# Fitting a minibinder to a Chitinophaga LuxR-family regulator

The starting design is a 64-residue helical minibinder against a two-component transcriptional regulator of the LuxR family from Chitinophaga. All structures and outcomes here are computed with a model of the interface, and none is measured.

Target: MTDSSRKILLVDGSHIFIKQVSQLLIPHYEIITALSSEEGLGIALEQLPDLIICGMELRDGSGHHFLMALRDDPRLAHLPFILVSNKDTKEDMRMAMNLGADDYLVQPFKRQDLLSSIRSRISRFSIFNNMRRAVETNPETPMAIPLVPADVQDKLSKTEARVIRLIAEGKNTKEIAQDLYVSVKTVENHKYNIAQKLGLTGRNSLTEYVIKNIIQPYKSS

Starting binder: PPLSEDEWDAILESVGIEFDEDDELNEADFQAAKEAAAEEGSPLMANVTLAEFRRRQREFLARR

The predicted pose of the binder on its target:
């Protein structure tokens, strides 16, 4: 993983956009390209990119429809997605974020803004670990919150474990998203994946699990 | 001969990356943008200098 290039899927109907952005990214990342939503979906399933960058106009439709298709597929719904557009109104940006984009970049954008957005989304796990390490060295930080069963804990990612701790601290989905520097939808996807790994079913089952199995035992001690 | 305002608008709309003087983008990156435009049948940038493009792009962005 860290010994190989991270993979970015770049989707747009324009060869100009594809070439320009590819040249910015090739020193840092492995780039896979598509001109259409259909091709992009197939590549995302086959190649499992770490992040998707998508323009607004694709050969077979809009970047909005591609984003919706990704978010509707449980296998792809977690992929970080940056939408790129020449539209700069508050309404355009809000629509993209409501559809589940992780960032929205207005063309023409600065190289630094694109690279920063990519690094933030790809290294989210690394930032989470650094924040956790900083909390552990501060003695005012509560460290006694019980963890999930060990056999399930081995299946959790470090981000998933952090989401459980934030739920146990009483944070709602929006607050968790702010703490992890991700979208609300991304947090919901984490909660869904955790629930599947814990064998939980039903609405709000993860929150109920945390209350009954993590908070209540802690408080009664 | 100088490019018309309509030709400049087409060039500016076709380039999605900002070539600010504070950016790390240089003449080689700009040449790549020219080549990409020519490959799509838009050779208008062939004689455009980076300095002139930066000025026009700043003016274009200021009108937004």
């Amino acid at each position: 993983m860290t010994d190989s290039s991270r993979k970015i899927l770049l989707v747009d109907g324009s060869h100009i956009f594809i070439k320009q952005v590819s040249q910015l990214l090739i020193p840092h990342y492995e780039i896979i390209t598509a001109l259409s939503s259909e091709e992009g979906l197939g590549i995302a399933l086959e190649q499992l990119p770490d992040l998707i960058i998508c323009g607004m106009e694709l050969r077979d439709g809009s970047g909005h429809h591609f984003l919706m298709a990704l978010r509707d597929d449980p296998r792809l719904a977690h992929l970080p997605f940056i939408l790129v557009s020449n539209k700069d109104t508050k309404e355009d940006m809000r629509m993209a974020m409501n559809l589940g984009a992780d960032d929205y970049l207005v063309q023409p954008f600065k190289r630094q803004d694109l690279l920063s957005s990519i690094r933030s989304r790809i290294s989210r796990f690394s930032i989470f670990n650094n924040m956790r390490r900083a909390v552990e060295t501060n003695p005012e930080t509560p460290m006694a919150i019980p963890l999930v069963p060990a056999d399930v804990q081995d299946k959790l990612s470090k981000t998933e474990a952090r989401v459980i701790r934030l739920i146990a601290e009483g944070k709602n989905t929006k607050e968790i998203a702010q703490d992890l520097y991700v979208s609300v939808k991304t947090v919901e996807n984490h909660k869904y994946n955790i629930a599947q790994k814990l064998g939980l079913t039903g609405r709000n089952s993860l929150t109920e699990y945390v209350i009954k199995n993590i908070i209540q035992p802690y408080k009664s001690s | 001969p100088p490019l018309s305002e309509d030709e400049w608008d087409a060039i500016l709309e076709s380039v999605g990356i900002e070539f600010d003087e504070d950016d790390e983008l240089n003449e080689a990156d700009f040449q790549a943008a020219k080549e990409a435009a020519a490959e799509e049948g838009s050779p208008l940038m062939a004689n455009v200098t980076l300095a002139e493009f930066r000025r026009r792009q700043r003016e274009f962005l200021a009108r937004r």

The binder's loop after helix 1 runs along target residues P108 to K110, with G16 and E18 hydrogen bonding backbone to backbone with target F109. Acidic D20, D23 and D29 pair with the target's K110 and R111. Binder helix 2 lies against the target helix carrying H15, I16 and K19, and helix 3 covers target P108.

Each variant is made from the parent, the best design so far, and compared with it.

## 1. L25D

Binder L25, in helix 2, packs against target R111. With L25D in place, the binder is predicted to outperform the starting design, and it becomes the parent. D25 still lies against R111, while binder D23 loses its salt bridge there. An acid may suit this basic neighbour, though the contacts alone don't explain the gain.

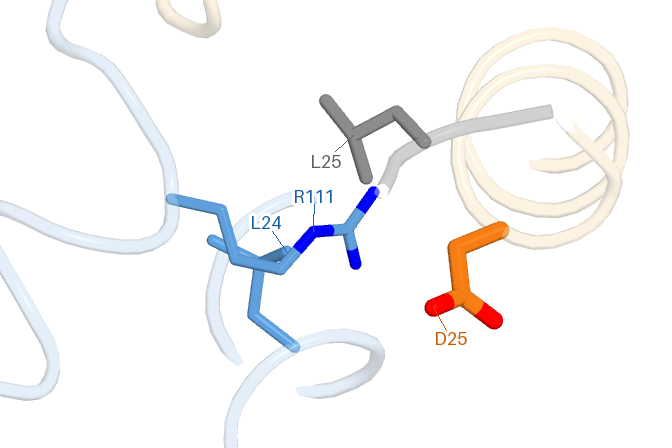
L25D near target L24 and R111, with the old side chain gray, the new one orange and target residues blue. Each close-up shows one of several predicted models, with close polar atoms joined by dashes; only those that persist from model to model count as bonds in the text.

## 2. D20Y

Binder loop residue D20 forms a salt bridge with target K110. Modelled engagement wanes sharply with D20Y. No reliable pose emerges, so we can only infer that the charge pair matters or that the ring fits poorly.

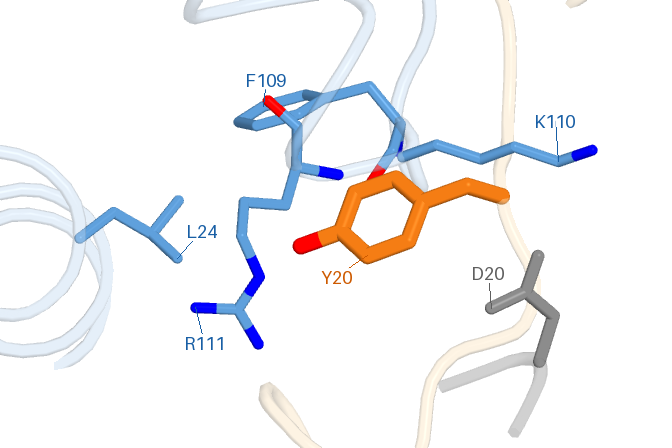
D20Y overlaid on the parent's pose, near target F109, K110 and R111.

## 3. V15N

V15, in the same loop, only grazes target Q20 and P108. The V15N variant is expected to lose affinity. Asparagine does hydrogen bond to Q20, but that may not repay the cost of stripping water from a polar side chain.

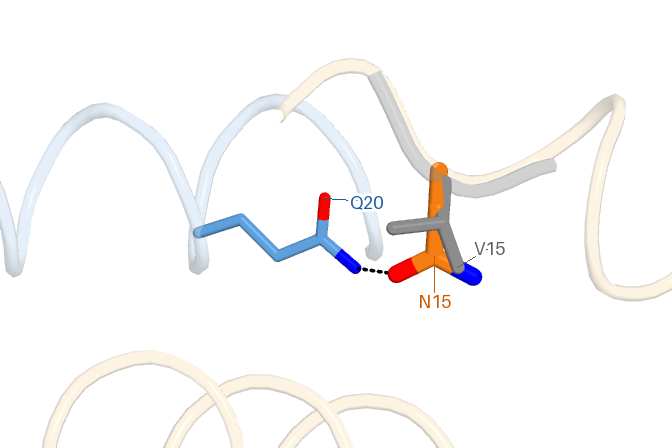
V15N beside target Q20.

## 4. E18N

Binder E18 rests on target P108 and K110 and pairs with the backbone of F109. With E18N in place, the binder roughly matches the parent in the model, and the substitution is not kept. Asparagine preserves those contacts and also packs against F109, suggesting that the backbone matters more here than the charge.

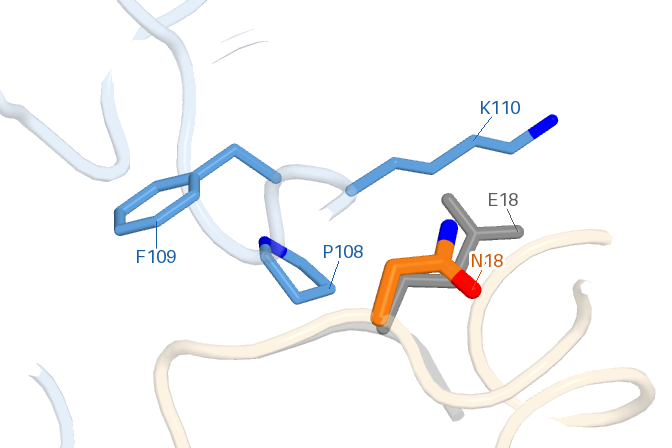
E18N with target P108, F109 and K110.

## 5. D23S

Binder loop residue D23 now has no steady target contact. Predicted engagement intensifies with D23S, which is carried forward. Serine only brushes target R111, but binder I17 shifts from target L24 to R111, D25 eases off R111, and E40 gains a hydrogen bond to the backbone of target H15. The benefit may be indirect, through a resettled loop.

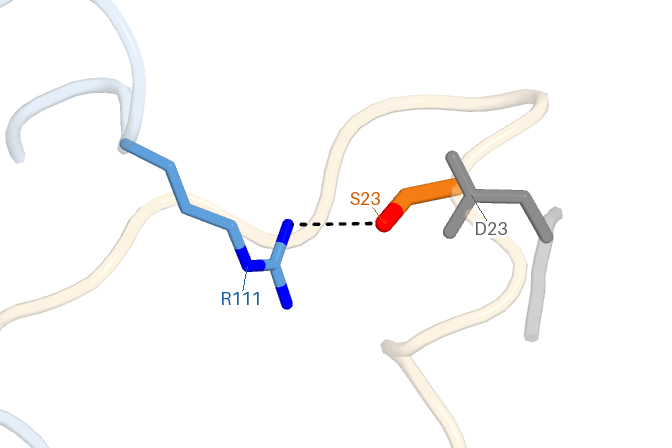
D23S beside target R111.

## 6. E40N

E40, in binder helix 2, packs on target H15 and hydrogen bonds to its backbone. The E40N variant is predicted to lose affinity. Asparagine touches target I16 instead, and binder N26 loses a hydrogen bond to target R111. The shorter, neutral side chain probably cannot reproduce glutamate's backbone bond.

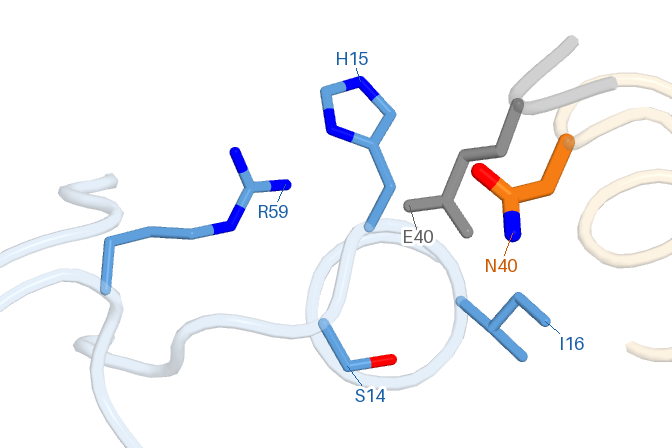
E40N near target S14, H15 and I16.

## 7. F19N+D25Q+R64T

Binder F19 grazes target Q20 and R111, D25 grazes R111, and the terminal R64 hydrogen bonds to the backbone of target N86 and Q107. With F19N+D25Q+R64T in place, the binder falls far below the parent in the model. There is no dependable pose, and the effects of removing a ring and two charges cannot be separated.

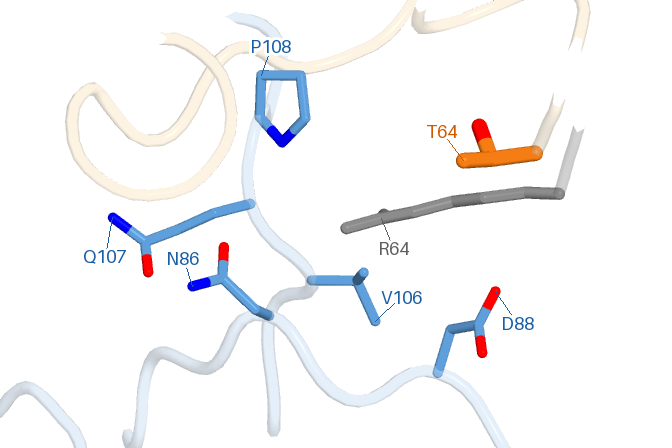
R64T overlaid on the parent's pose, near target N86, Q107 and P108.

## 8. E40V

Binder E40 again starts with its packing and backbone bond at target H15. Computed engagement wanes with E40V. Valine packs against target H15 and I16, but its side chain cannot hydrogen bond. As with asparagine, the missing bond is the likely cost.

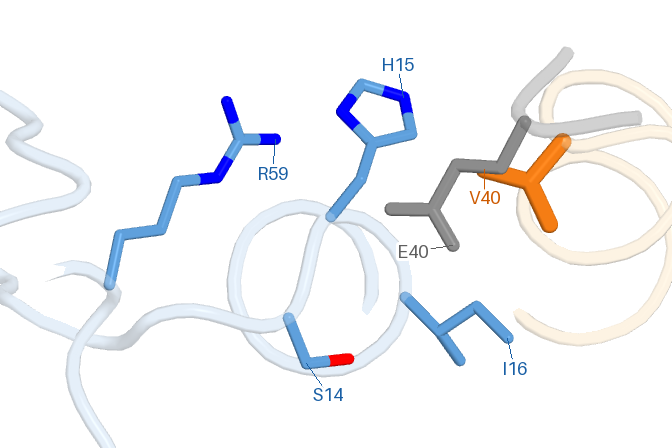
E40V near target S14, H15 and I16.

## 9. D29I+E39M+F60W

In binder helix 2, D29 hydrogen bonds to target Q23 and pairs with R111, while E39 hydrogen bonds to target H15. F60, in helix 3, just reaches target P108. The D29I+E39M+F60W variant is expected to gain affinity and becomes the parent.

I29 packs across target Q20, Q23 and L24, W60 settles on P108, and M39 has no steady partner. Binder I17 returns to target L24 and gains a backbone bond to Q20. Better nonpolar packing plausibly outweighs the lost polar bonds, though no single substitution can take the credit.

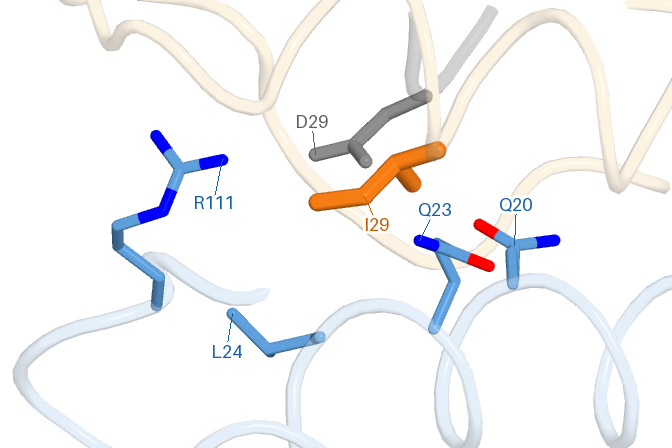
D29I among target Q20, Q23, L24 and R111.

## 10. G16E+E40L

The backbone of binder G16 bonds to target Q20 and F109, and E40 packs on target H15. With G16E+E40L in place, the binder is predicted to underperform the parent badly. No trustworthy pose results. Glutamate may crowd the close backbone pairing, but leucine also removes an acid whose replacement has already proved costly.

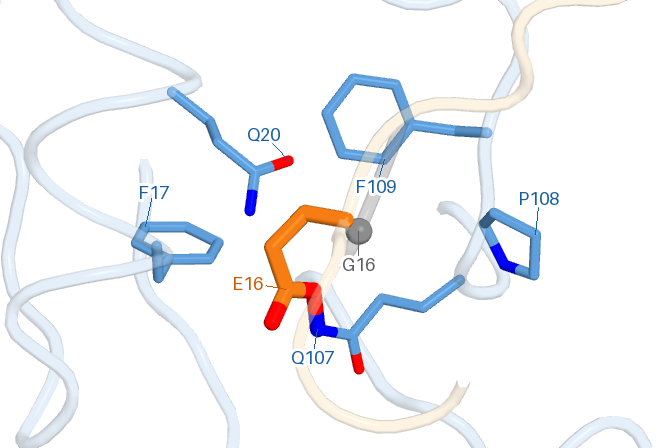
G16E near target F17, Q20 and F109.

## 11. N26D+Q57Y

Binder N26, in helix 2, hydrogen bonds to target R111, and Q57, in helix 3, skims target P108. Modelled engagement drops steeply with N26D+Q57Y. D26 makes a salt bridge with R111 and Y57 packs on P108, yet binder D20 loses target K110 and I17 loses its backbone bond to target Q20. Either substitution could be unsettling the loop.

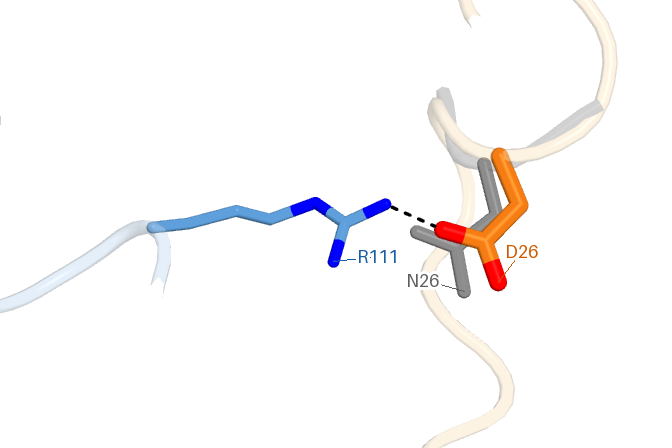
N26D beside target R111.

## 12. N26H

Here N26, with its hydrogen bond to target R111, changes alone. The N26H variant is predicted to lose affinity. Histidine scarcely reaches the arginine, suggesting that the small neutral amide places an acceptor better than the ring can.

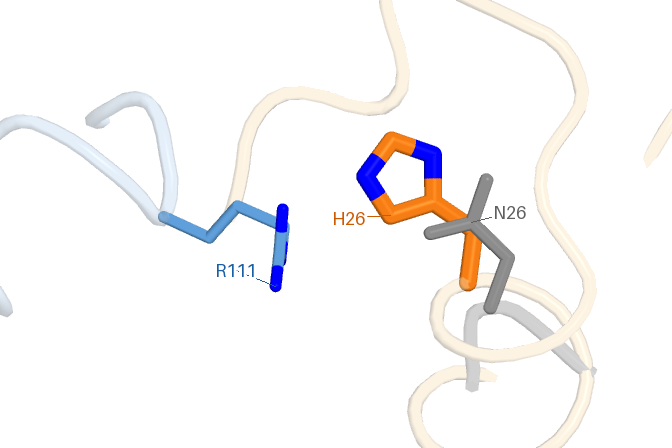
N26H beside target R111.

## 13. V15F+A36G

Binder V15 lightly touches target Q20 and P108, while A36, in helix 2, packs on target H15, I16 and K19. With V15F+A36G in place, the binder outperforms the parent in the model, and both substitutions are kept.

F15 packs on target I16 and Q20, while G36 retains only light contact. Binder M39 now reaches target H15 and K19, and E13 makes a backbone bond to target Q107. The ring may fill spare room and glycine may let the helix settle closer, but neither is tested alone.

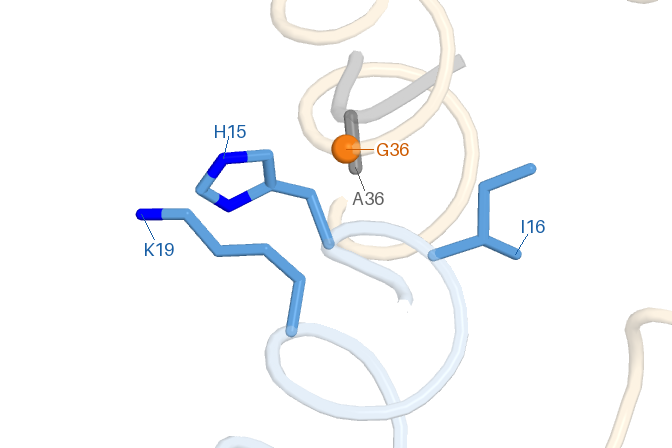
A36G facing target H15, I16 and K19.

## 14. G16A+A33R

Binder G16 holds its backbone bonds to target Q20 and F109, and A33, in helix 2, grazes target I16, K19 and Q20. Predicted engagement wanes with G16A+A33R. A16 keeps its bonds and packs on target F17, Q20 and F109, while R33 packs on I16 and Q20. However, binder F15 and I17 each lose an interaction with Q20, which suggests crowding by one or both new side chains.

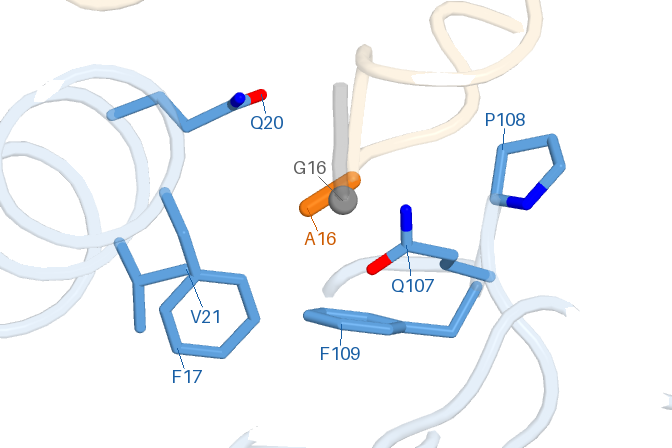
G16A near target F17, Q20 and F109.

## 15. A28S+M39Y+L61I

In binder helix 2, A28 packs on target Q23 and M39 on H15 and K19, while L61, in helix 3, covers target P108. The A28S+M39Y+L61I variant is expected to lose affinity. S28 and I61 keep their partners, but Y39 misses K19. A rigid ring may fit less well than flexible methionine, though the other substitutions could contribute.

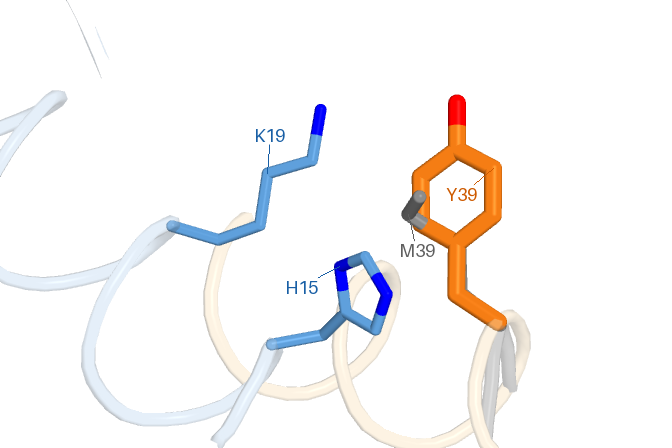
M39Y near target H15 and K19.

## 16. D25E+E40M

Binder D25 now forms a salt bridge with target R111. E40 hydrogen bonds to target S14 and the H15 backbone, and packs on H15 and I16. With D25E+E40M in place, the binder is predicted to fall far short of the parent. E25 keeps the bridge and M40 keeps the packing, but both hydrogen bonds vanish. That loss is the likelier cause, although the longer acid at 25 may share responsibility.

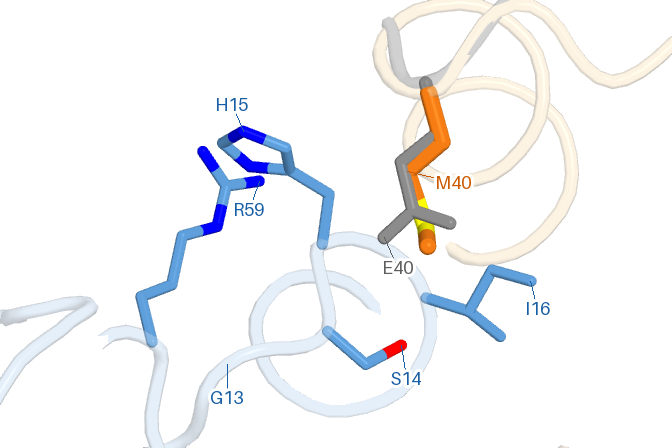
E40M near target S14, H15 and I16.

## What this target wants

The best design is variant 13, which carries V15F+D23S+L25D+D29I+A36G+E39M+F60W. It has a confidently modelled interface and is predicted to bind far better than the starting design.

Final binder: PPLSEDEWDAILESFGIEFDEDSEDNEAIFQAAKEGAAMEGSPLMANVTLAEFRRRQREWLARR

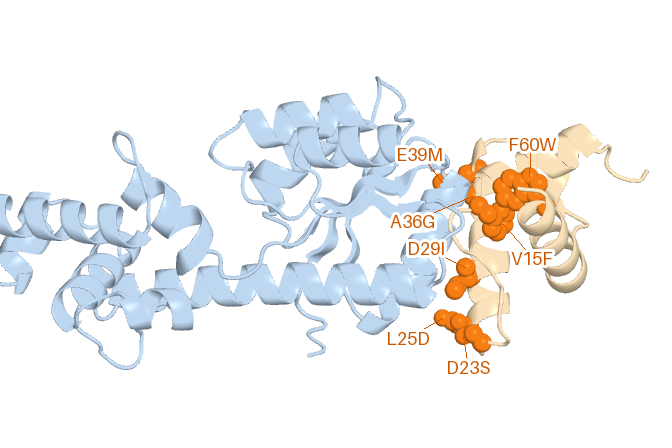
The final complex, with the target pale blue, the binder pale orange and side chains that differ from the start as orange spheres.

The predictions favor a binder loop that pairs closely with the backbone of target F109, with glycine at 16 and either glutamate or asparagine at 18. Facing target K110 and R111, they favor aspartate at binder positions 20 and 25, serine at 23 and asparagine at 26. At 40 they favor glutamate, which hydrogen bonds to target S14 and the H15 backbone.

Around these polar anchors, the model prefers nonpolar packing: binder F15 on target I16 and Q20, I17 and I29 on Q20 and L24, M39 on H15 and K19 alongside a small residue at 36, and W60 and L61 on P108. The substitutions among these are supported only in combination.

The predictions argue against replacing binder E40, putting a ring at 20 or 26, or putting asparagine at 15. Less certainly, they argue against adding bulk at 16 or 33. A new salt bridge or hydrogen bond is no assurance of improvement, especially when the loop loses contacts elsewhere.